Q: What surface does this minibinder cover on its target, a DUF4157 domain-containing protein from Synechococcales?

Target: MLMGGWNREQAVVFLCAASIRAQEMDQEEILRHELIHVIQDLHQGALLPEPLFTILARETIPSGEVMMVIASGDDANRELECRLLTRMLSTPVVAQWLTESAAKNRQGVVIPVALAPKNP

Starting binder: FDILAEIFNHLAQIRADPEREEAVVTFSWRSRSLTQEDAEILARHAAATILGEDDPDAFAASASEPEPDPDDPSRRRITATVRRR

Co-folded model of the target and the binder:
């Protein structure tokens, strides 16, 4: 079930409000997760240096979740970094970081109000 | 915007003295995996960030042994003193 996403081609972050509500998820947490992936793409690399990332992830992310992300395959460190930062940072801080990163990169970033289609 | 500063402000209580180029960093975490060595690493990076140094290896850190946090028994407190080498 899709909660949201980052479309690189259109430079659009979207949220599926109906899916988020149906799964009883935190909409701002989902938003932060996708915004951090945009920031990761803008920086074209890891946002946190080692060994800080490893120490922080070990403290912050439950070990079962770490194992699940690793088992799901692609780019586990990118996803773990995103989950770590989603937990540590507030939404206003992530938005400010995104704004500054986009300005430095001169990429257009659009954060539209995209509503989930809803009741399938 | 300084992402490391935001992270460190979330993680720990930091008291820095720029005139003496030193800091005291206090962690209060539930994790039993946070070691004195980990705290020293985090504290050197925190001091470098707050004191405006690019290289955390410019600092030496010494962390206390973990002890129960008097304000929250579910947490362990580690205090690291950090000074420029």

A: A mostly helical, largely hydrophobic one. The binder's N-terminus and helix 1 cover target M88, L89, V93 and W97, while helix 2 meets target P51, L52, I55 and L56, bordered by the charged R58 and E59. All structures and outcomes here come from computation rather than experiment.

Q: Does the E6R, S31A, L42M variant bind more or less avidly than the start?

A: Less avidly, by prediction. In helix 1, R6 adds a hydrogen bond to target Q96, and in helix 2, M42 still touches target I55 and L56. Loop residue A31 lacks the hydroxyl that bonds to target E59, which may outweigh the gain.

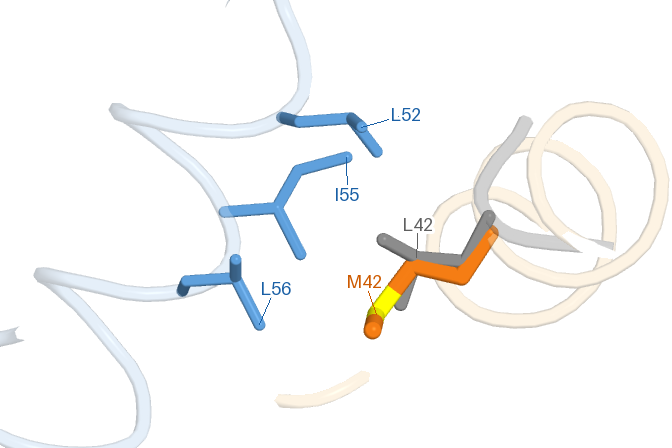
L42M near target L52, I55 and L56, with the old side chain gray, the new orange and target residues blue. The close-ups each come from a single predicted structure, whose polar contacts are dashed; the discussion ignores those that don't recur across predictions.

Q: Do F1M, H10L and I78V cost any binding?

A: Yes, predicted binding falls sharply, and no reliable complex emerges. Losing terminal F1's ring against target W97, or the bond from helix 1's H10 to the target M88 backbone, could be responsible. I78, in strand 4, has no stable contact to lose.

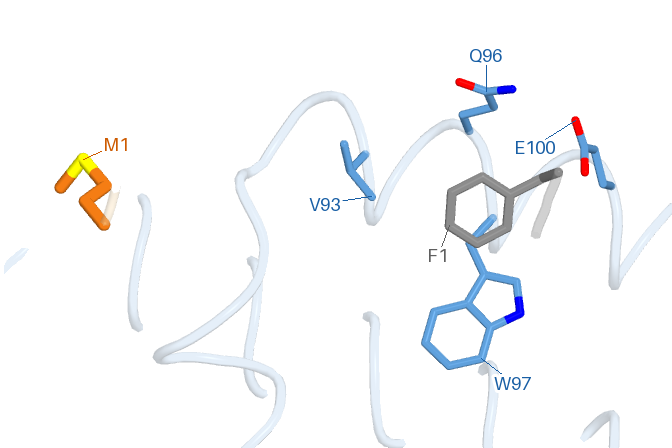
F1M overlaid on the earlier pose, by target V93, Q96, W97 and E100.

Q: Where does F1Y, D38E, L42Y stand against the current lead?

A: Far behind in predicted binding, with its placement uncertain. In helix 2, D38 normally pairs with target R58, and L42 rests on target I55 and L56, where tyrosine may be too bulky.

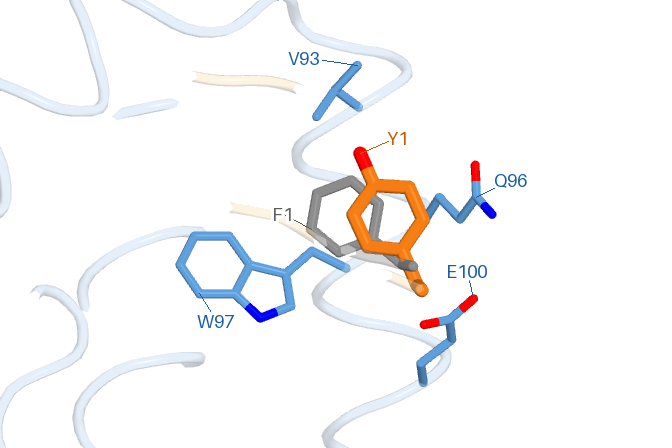
F1Y beside target V93, Q96, W97 and E100.

Q: Is binding tighter or weaker with I3P, L4P, I7V and D38F?

A: Much weaker, as modelled, with no dependable pose. Prolines probably distort helix 1, where I3 meets target L89 and W97 and I7 meets target M88. F38 also cannot form a salt bridge.

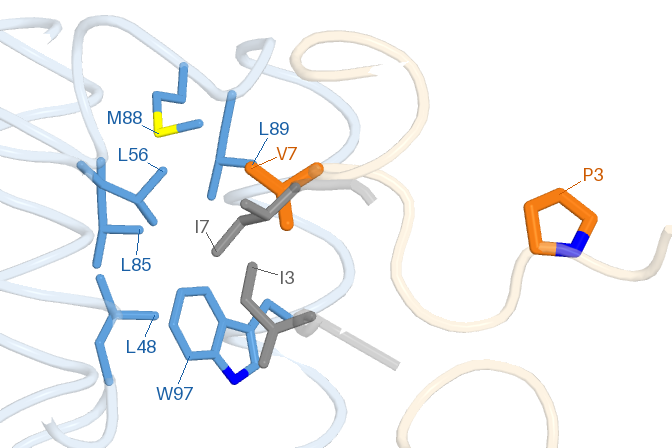
I7V and I3P overlaid on the earlier pose, near target M88, L89 and W97.

Q: Is there a price for I3M, D38E and I41E?

A: Yes, predicted binding drops. M3 trades target L89 for L48, while E38 keeps the salt bridge. In helix 2, E41 sets a charge against nonpolar target P51 and I55, a plausible penalty.

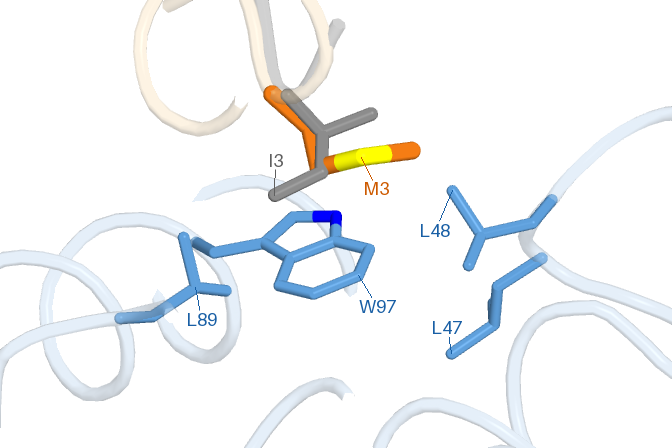
I3M among target L47, L48, L89 and W97.

Q: How does F1M, H10P, S31L, H45A compare?

A: It is predicted to trail the current lead. P10 lets go of target M88, L31 cannot bond through its side chain to target E59, and binder L11 leaves target L56. A45, in helix 2, still reaches target L52.

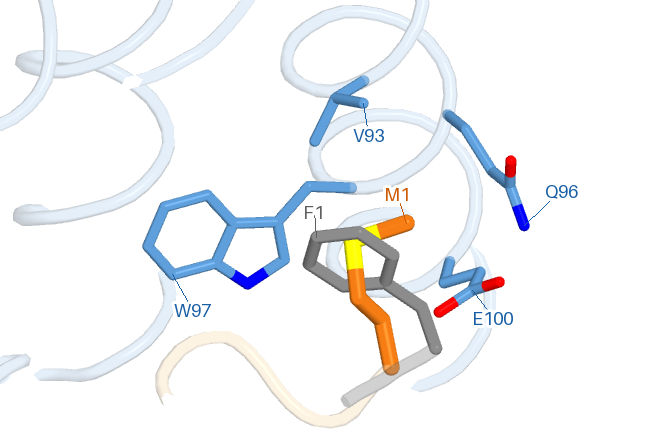
F1M beside target V93, Q96, W97 and E100.

Q: Does F1H, L4M, I41Q bind more or less avidly?

A: Less avidly, in the model. H1 gains a hydrogen bond to target Q96 but gives up target W97 and E100. Position 4 stays marginal, and polar Q41 may suit its hydrophobic neighbours poorly.

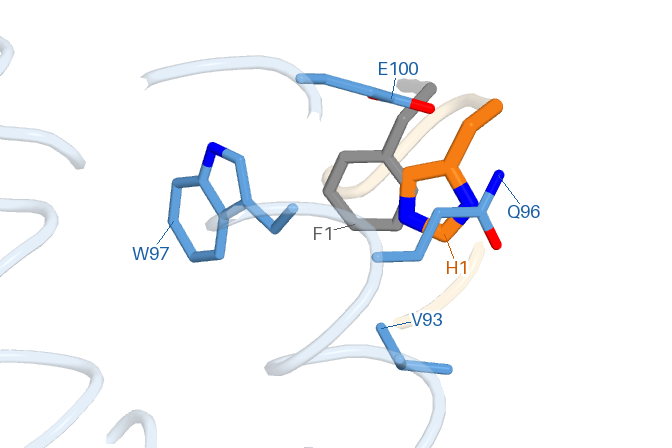
F1H beside target V93, Q96, W97 and E100.

Q: Do E6M, F8W, L34G and H45F sacrifice anything?

A: Yes, computed binding declines. W8 in helix 1 retains target L52 and F45 adds target P51, but M6 only grazes target V93 and L11 loses target L56. G34 may also loosen its loop.

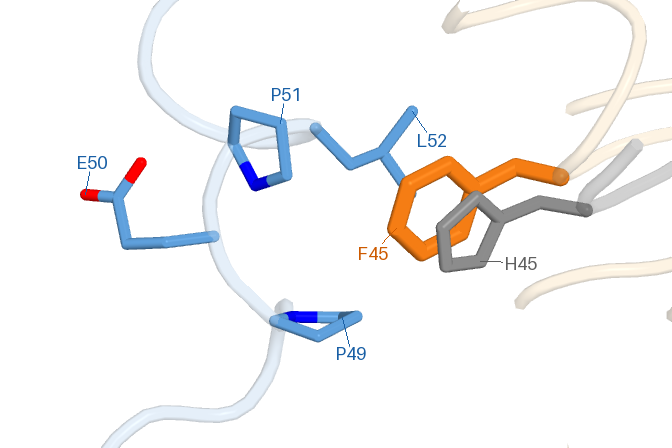
H45F near target P49, E50, P51 and L52.

Q: Where do F1V, N9R, S33T and H45Y leave the design?

A: Ahead in predicted binding, so all four carry forward. V1 loses target V93 but retains target Q96, W97 and E100. Y45 stays on target L52, R9 in helix 1 makes no lasting contact, and loop residue T33 only brushes target R58. These contacts do not explain the gain.

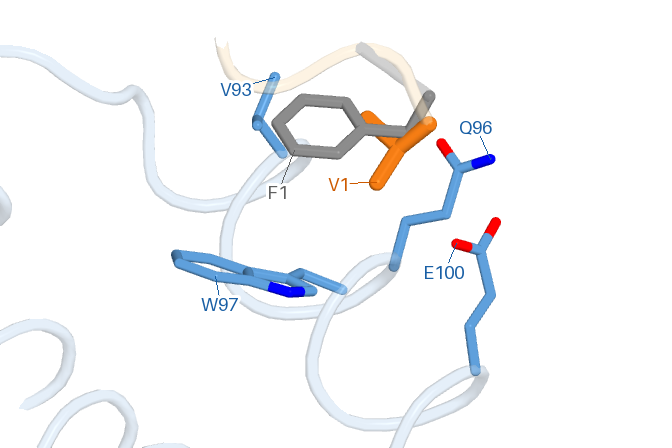
F1V, with the old binder overlaid on the new pose, by target V93, Q96, W97 and E100.

Q: Does adding H10R, E21Q and W29F strengthen or weaken binding?

A: It strengthens predicted binding, making this the current lead. R10 keeps target M88; in strand 2, F29 keeps target E59 and Q21 stays off the interface. Binder I7 gains target L56 as F8 eases off target L52. That suggests subtle repacking, though no single substitution can be credited.

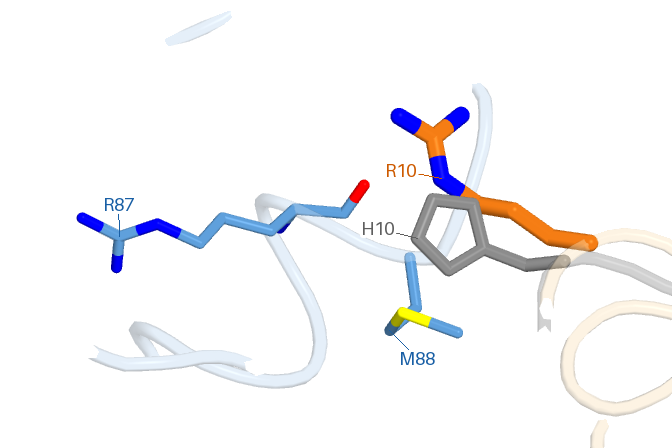
H10R beside target R87 and M88.

Q: Do R10I, F29L, D38W and R75L cost anything?

A: Yes, a great deal of predicted binding, leaving the pose unresolved. A likely cause is the removal of two salt bridges, from D38 to target R58 and from loop residue R75 to target E59.

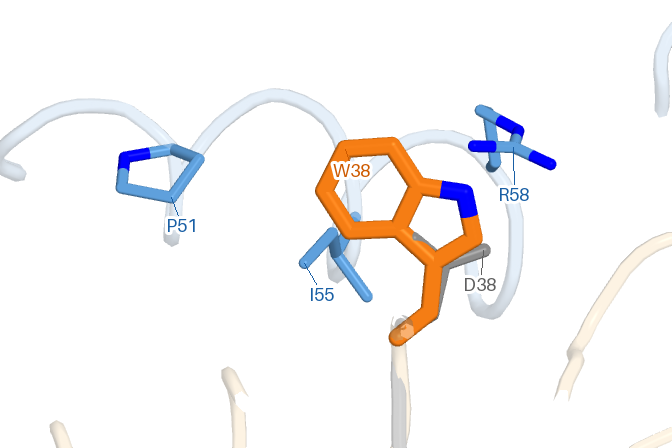
D38W overlaid on the earlier pose, near target P51, I55 and R58.

Q: Where does V1N, Y45E, R75Y rank?

A: Far below the current lead, by prediction, without a trustworthy pose. E45 would bring charge to hydrophobic target L52, N1 would offer target W97 less nonpolar surface, and Y75 has no charge for target E59.

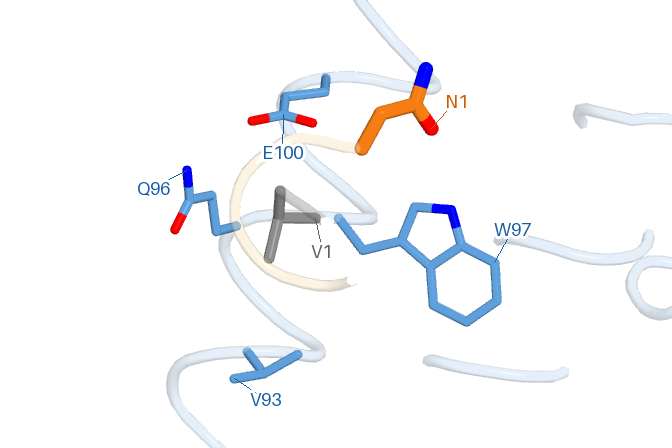
V1N overlaid on the earlier pose, by target V93, Q96, W97 and E100.

Q: Does L11I, T33S, Y45M bind more or less tightly?

A: Far less tightly, as computed, with no settled placement. In the current lead, L11 touches target M88, T33 hydrogen-bonds to target R58, and Y45 covers target L52. The substitutions are chemically mild, so shape may matter.

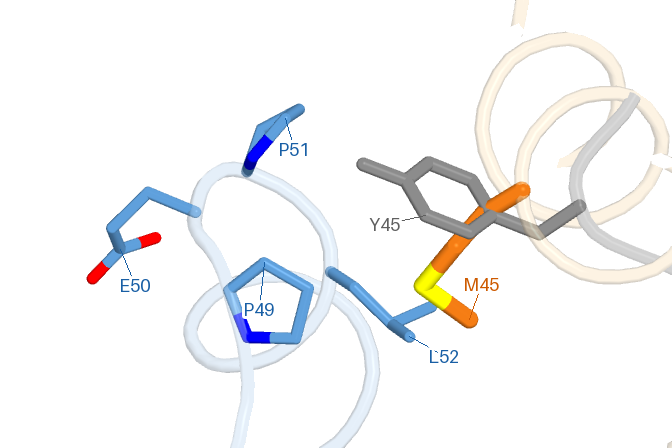
Y45M overlaid on the earlier pose, near target P51 and L52.

Q: Is any binding lost with V1Y, F8Y, R10A and Y45W?

A: Yes, the predicted loss is large and the arrangement uncertain. Three bigger side chains may crowd the interface, while A10 offers target M88 little to lean on.

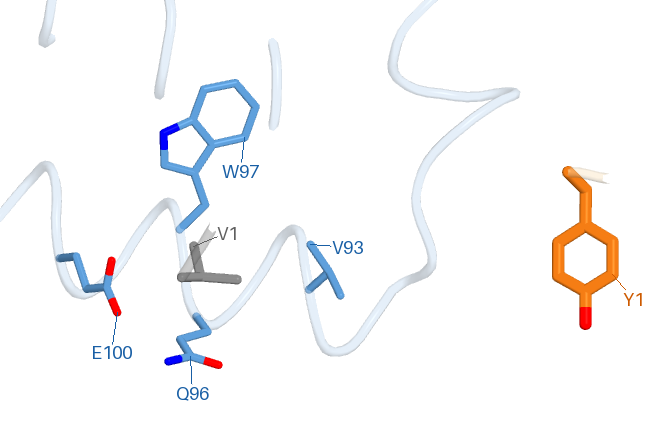
V1Y overlaid on the earlier pose, by target V93, Q96, W97 and E100.

Q: How does L34F, D38R, I41L stand against the current lead?

A: Far behind, in the prediction. R38 replaces the salt bridge with a like charge beside target R58, probably repelling it. F34 loses that arginine, L41 loses target I55, and binder F29 and R30 lose contacts with target E59.

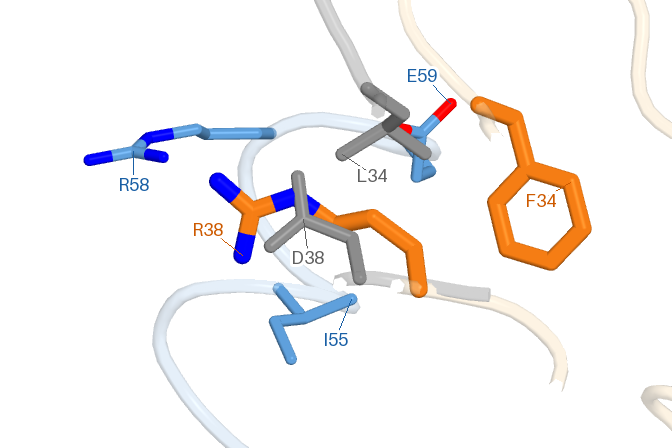
L34F and D38R near target I55, R58 and E59.

Q: Does R10W, F29N, L42V bind more or less avidly?

A: Less avidly, as modelled. W10 adds target T60, and V42 swaps target L56 for L52. N29 scarcely reaches target E59, and the backbone bonds from binder R30 and S31 to that glutamate vanish, perhaps outweighing the new packing.

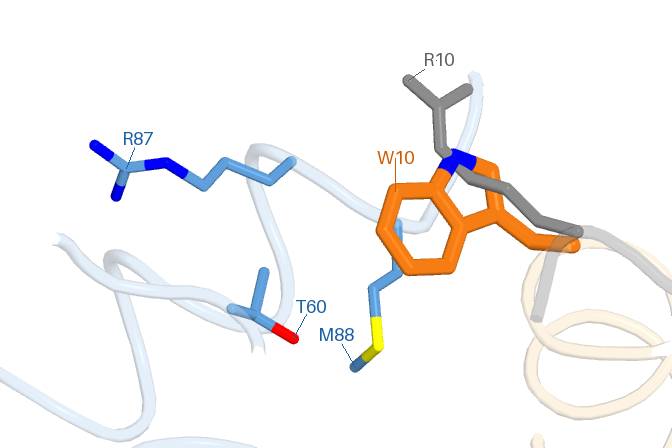
R10W beside target T60, R87 and M88.

Q: Do V1L, R10I, L42V and R75K carry a cost?

A: Yes, a heavy predicted one, with no credible pose to explain it. Beta-branched I10 and V42 may suit their helices poorly, and K75 may not reproduce arginine's pairing with target E59.

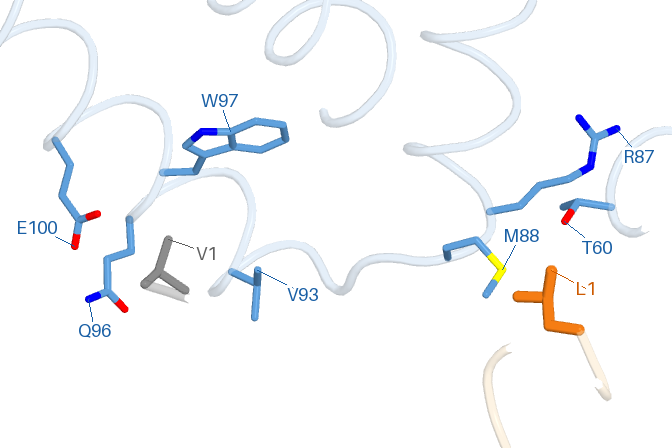
V1L overlaid on the earlier pose, with target V93, Q96, W97 and E100.

Q: Where does V1L, L11A, R30N, D38W land?

A: Far behind in expected binding. W38 touches target R58 without a salt bridge, A11 hardly reaches target M88, and L1 shifts its packing from target E100 to V93. Binder residues 30 and 31 lose their backbone bonds to target E59, although T33 gains a bond there.

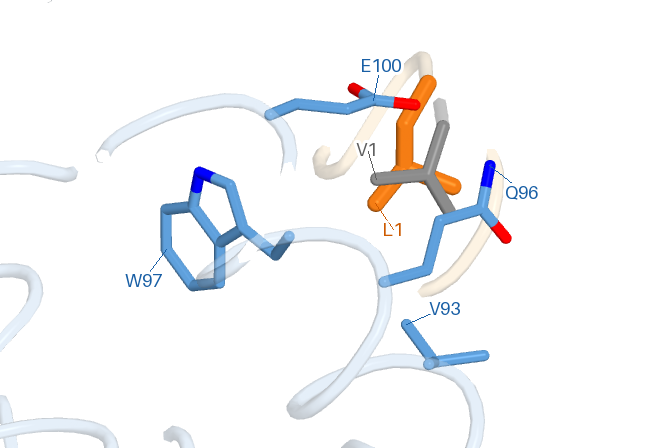
V1L beside target V93, Q96, W97 and E100.

Q: Is binding stronger or weaker with I3F, F8L and R10F?

A: Much weaker, by prediction, and no clear pose forms. The new rings on helix 1 may not fit where I3 meets target L89 and W97 and R10 meets target M88.

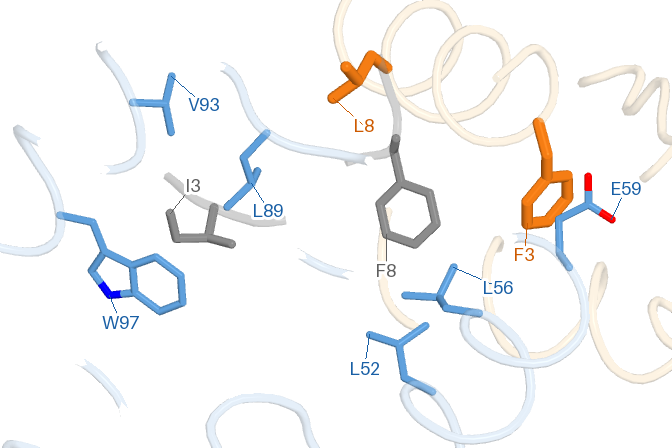
I3F and F8L overlaid on the earlier pose, near target L52, L56, L89 and W97.

Q: Which design is best overall?

A: The one carrying F1V, N9R, H10R, E21Q, W29F, S33T and H45Y, predicted to bind far better than the start.

Its sequence: VDILAEIFRRLAQIRADPERQEAVVTFSFRSRTLTQEDAEILARYAAATILGEDDPDAFAASASEPEPDPDDPSRRRITATVRRR

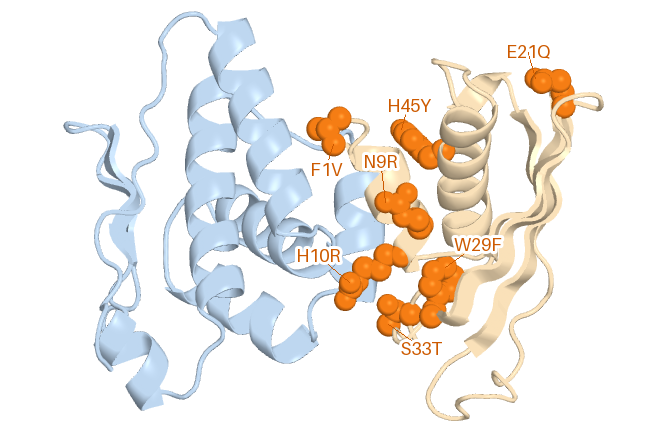
The final complex, target pale blue and binder pale orange, with side chains changed from the start as orange spheres.

Q: What does this target want from a binder?

A: The predictions favor aliphatic packing: V1 and I3 around target W97, I7 and L11 on target M88, and I41 and L42 across target P51, I55 and L56. They also favor a design with R10 along target M88, Y45 on target L52 and F29 against target E59.

At the charged edge, they favor an acid at 38 for target R58, arginine at 75 for target E59, and hydrogen bonds to both from binder loop residues 30 to 33. They disfavor prolines in helix 1, polar residues at 41, and aromatic or positive residues at 38. Because the substitutions come in groups, each preference remains an inference.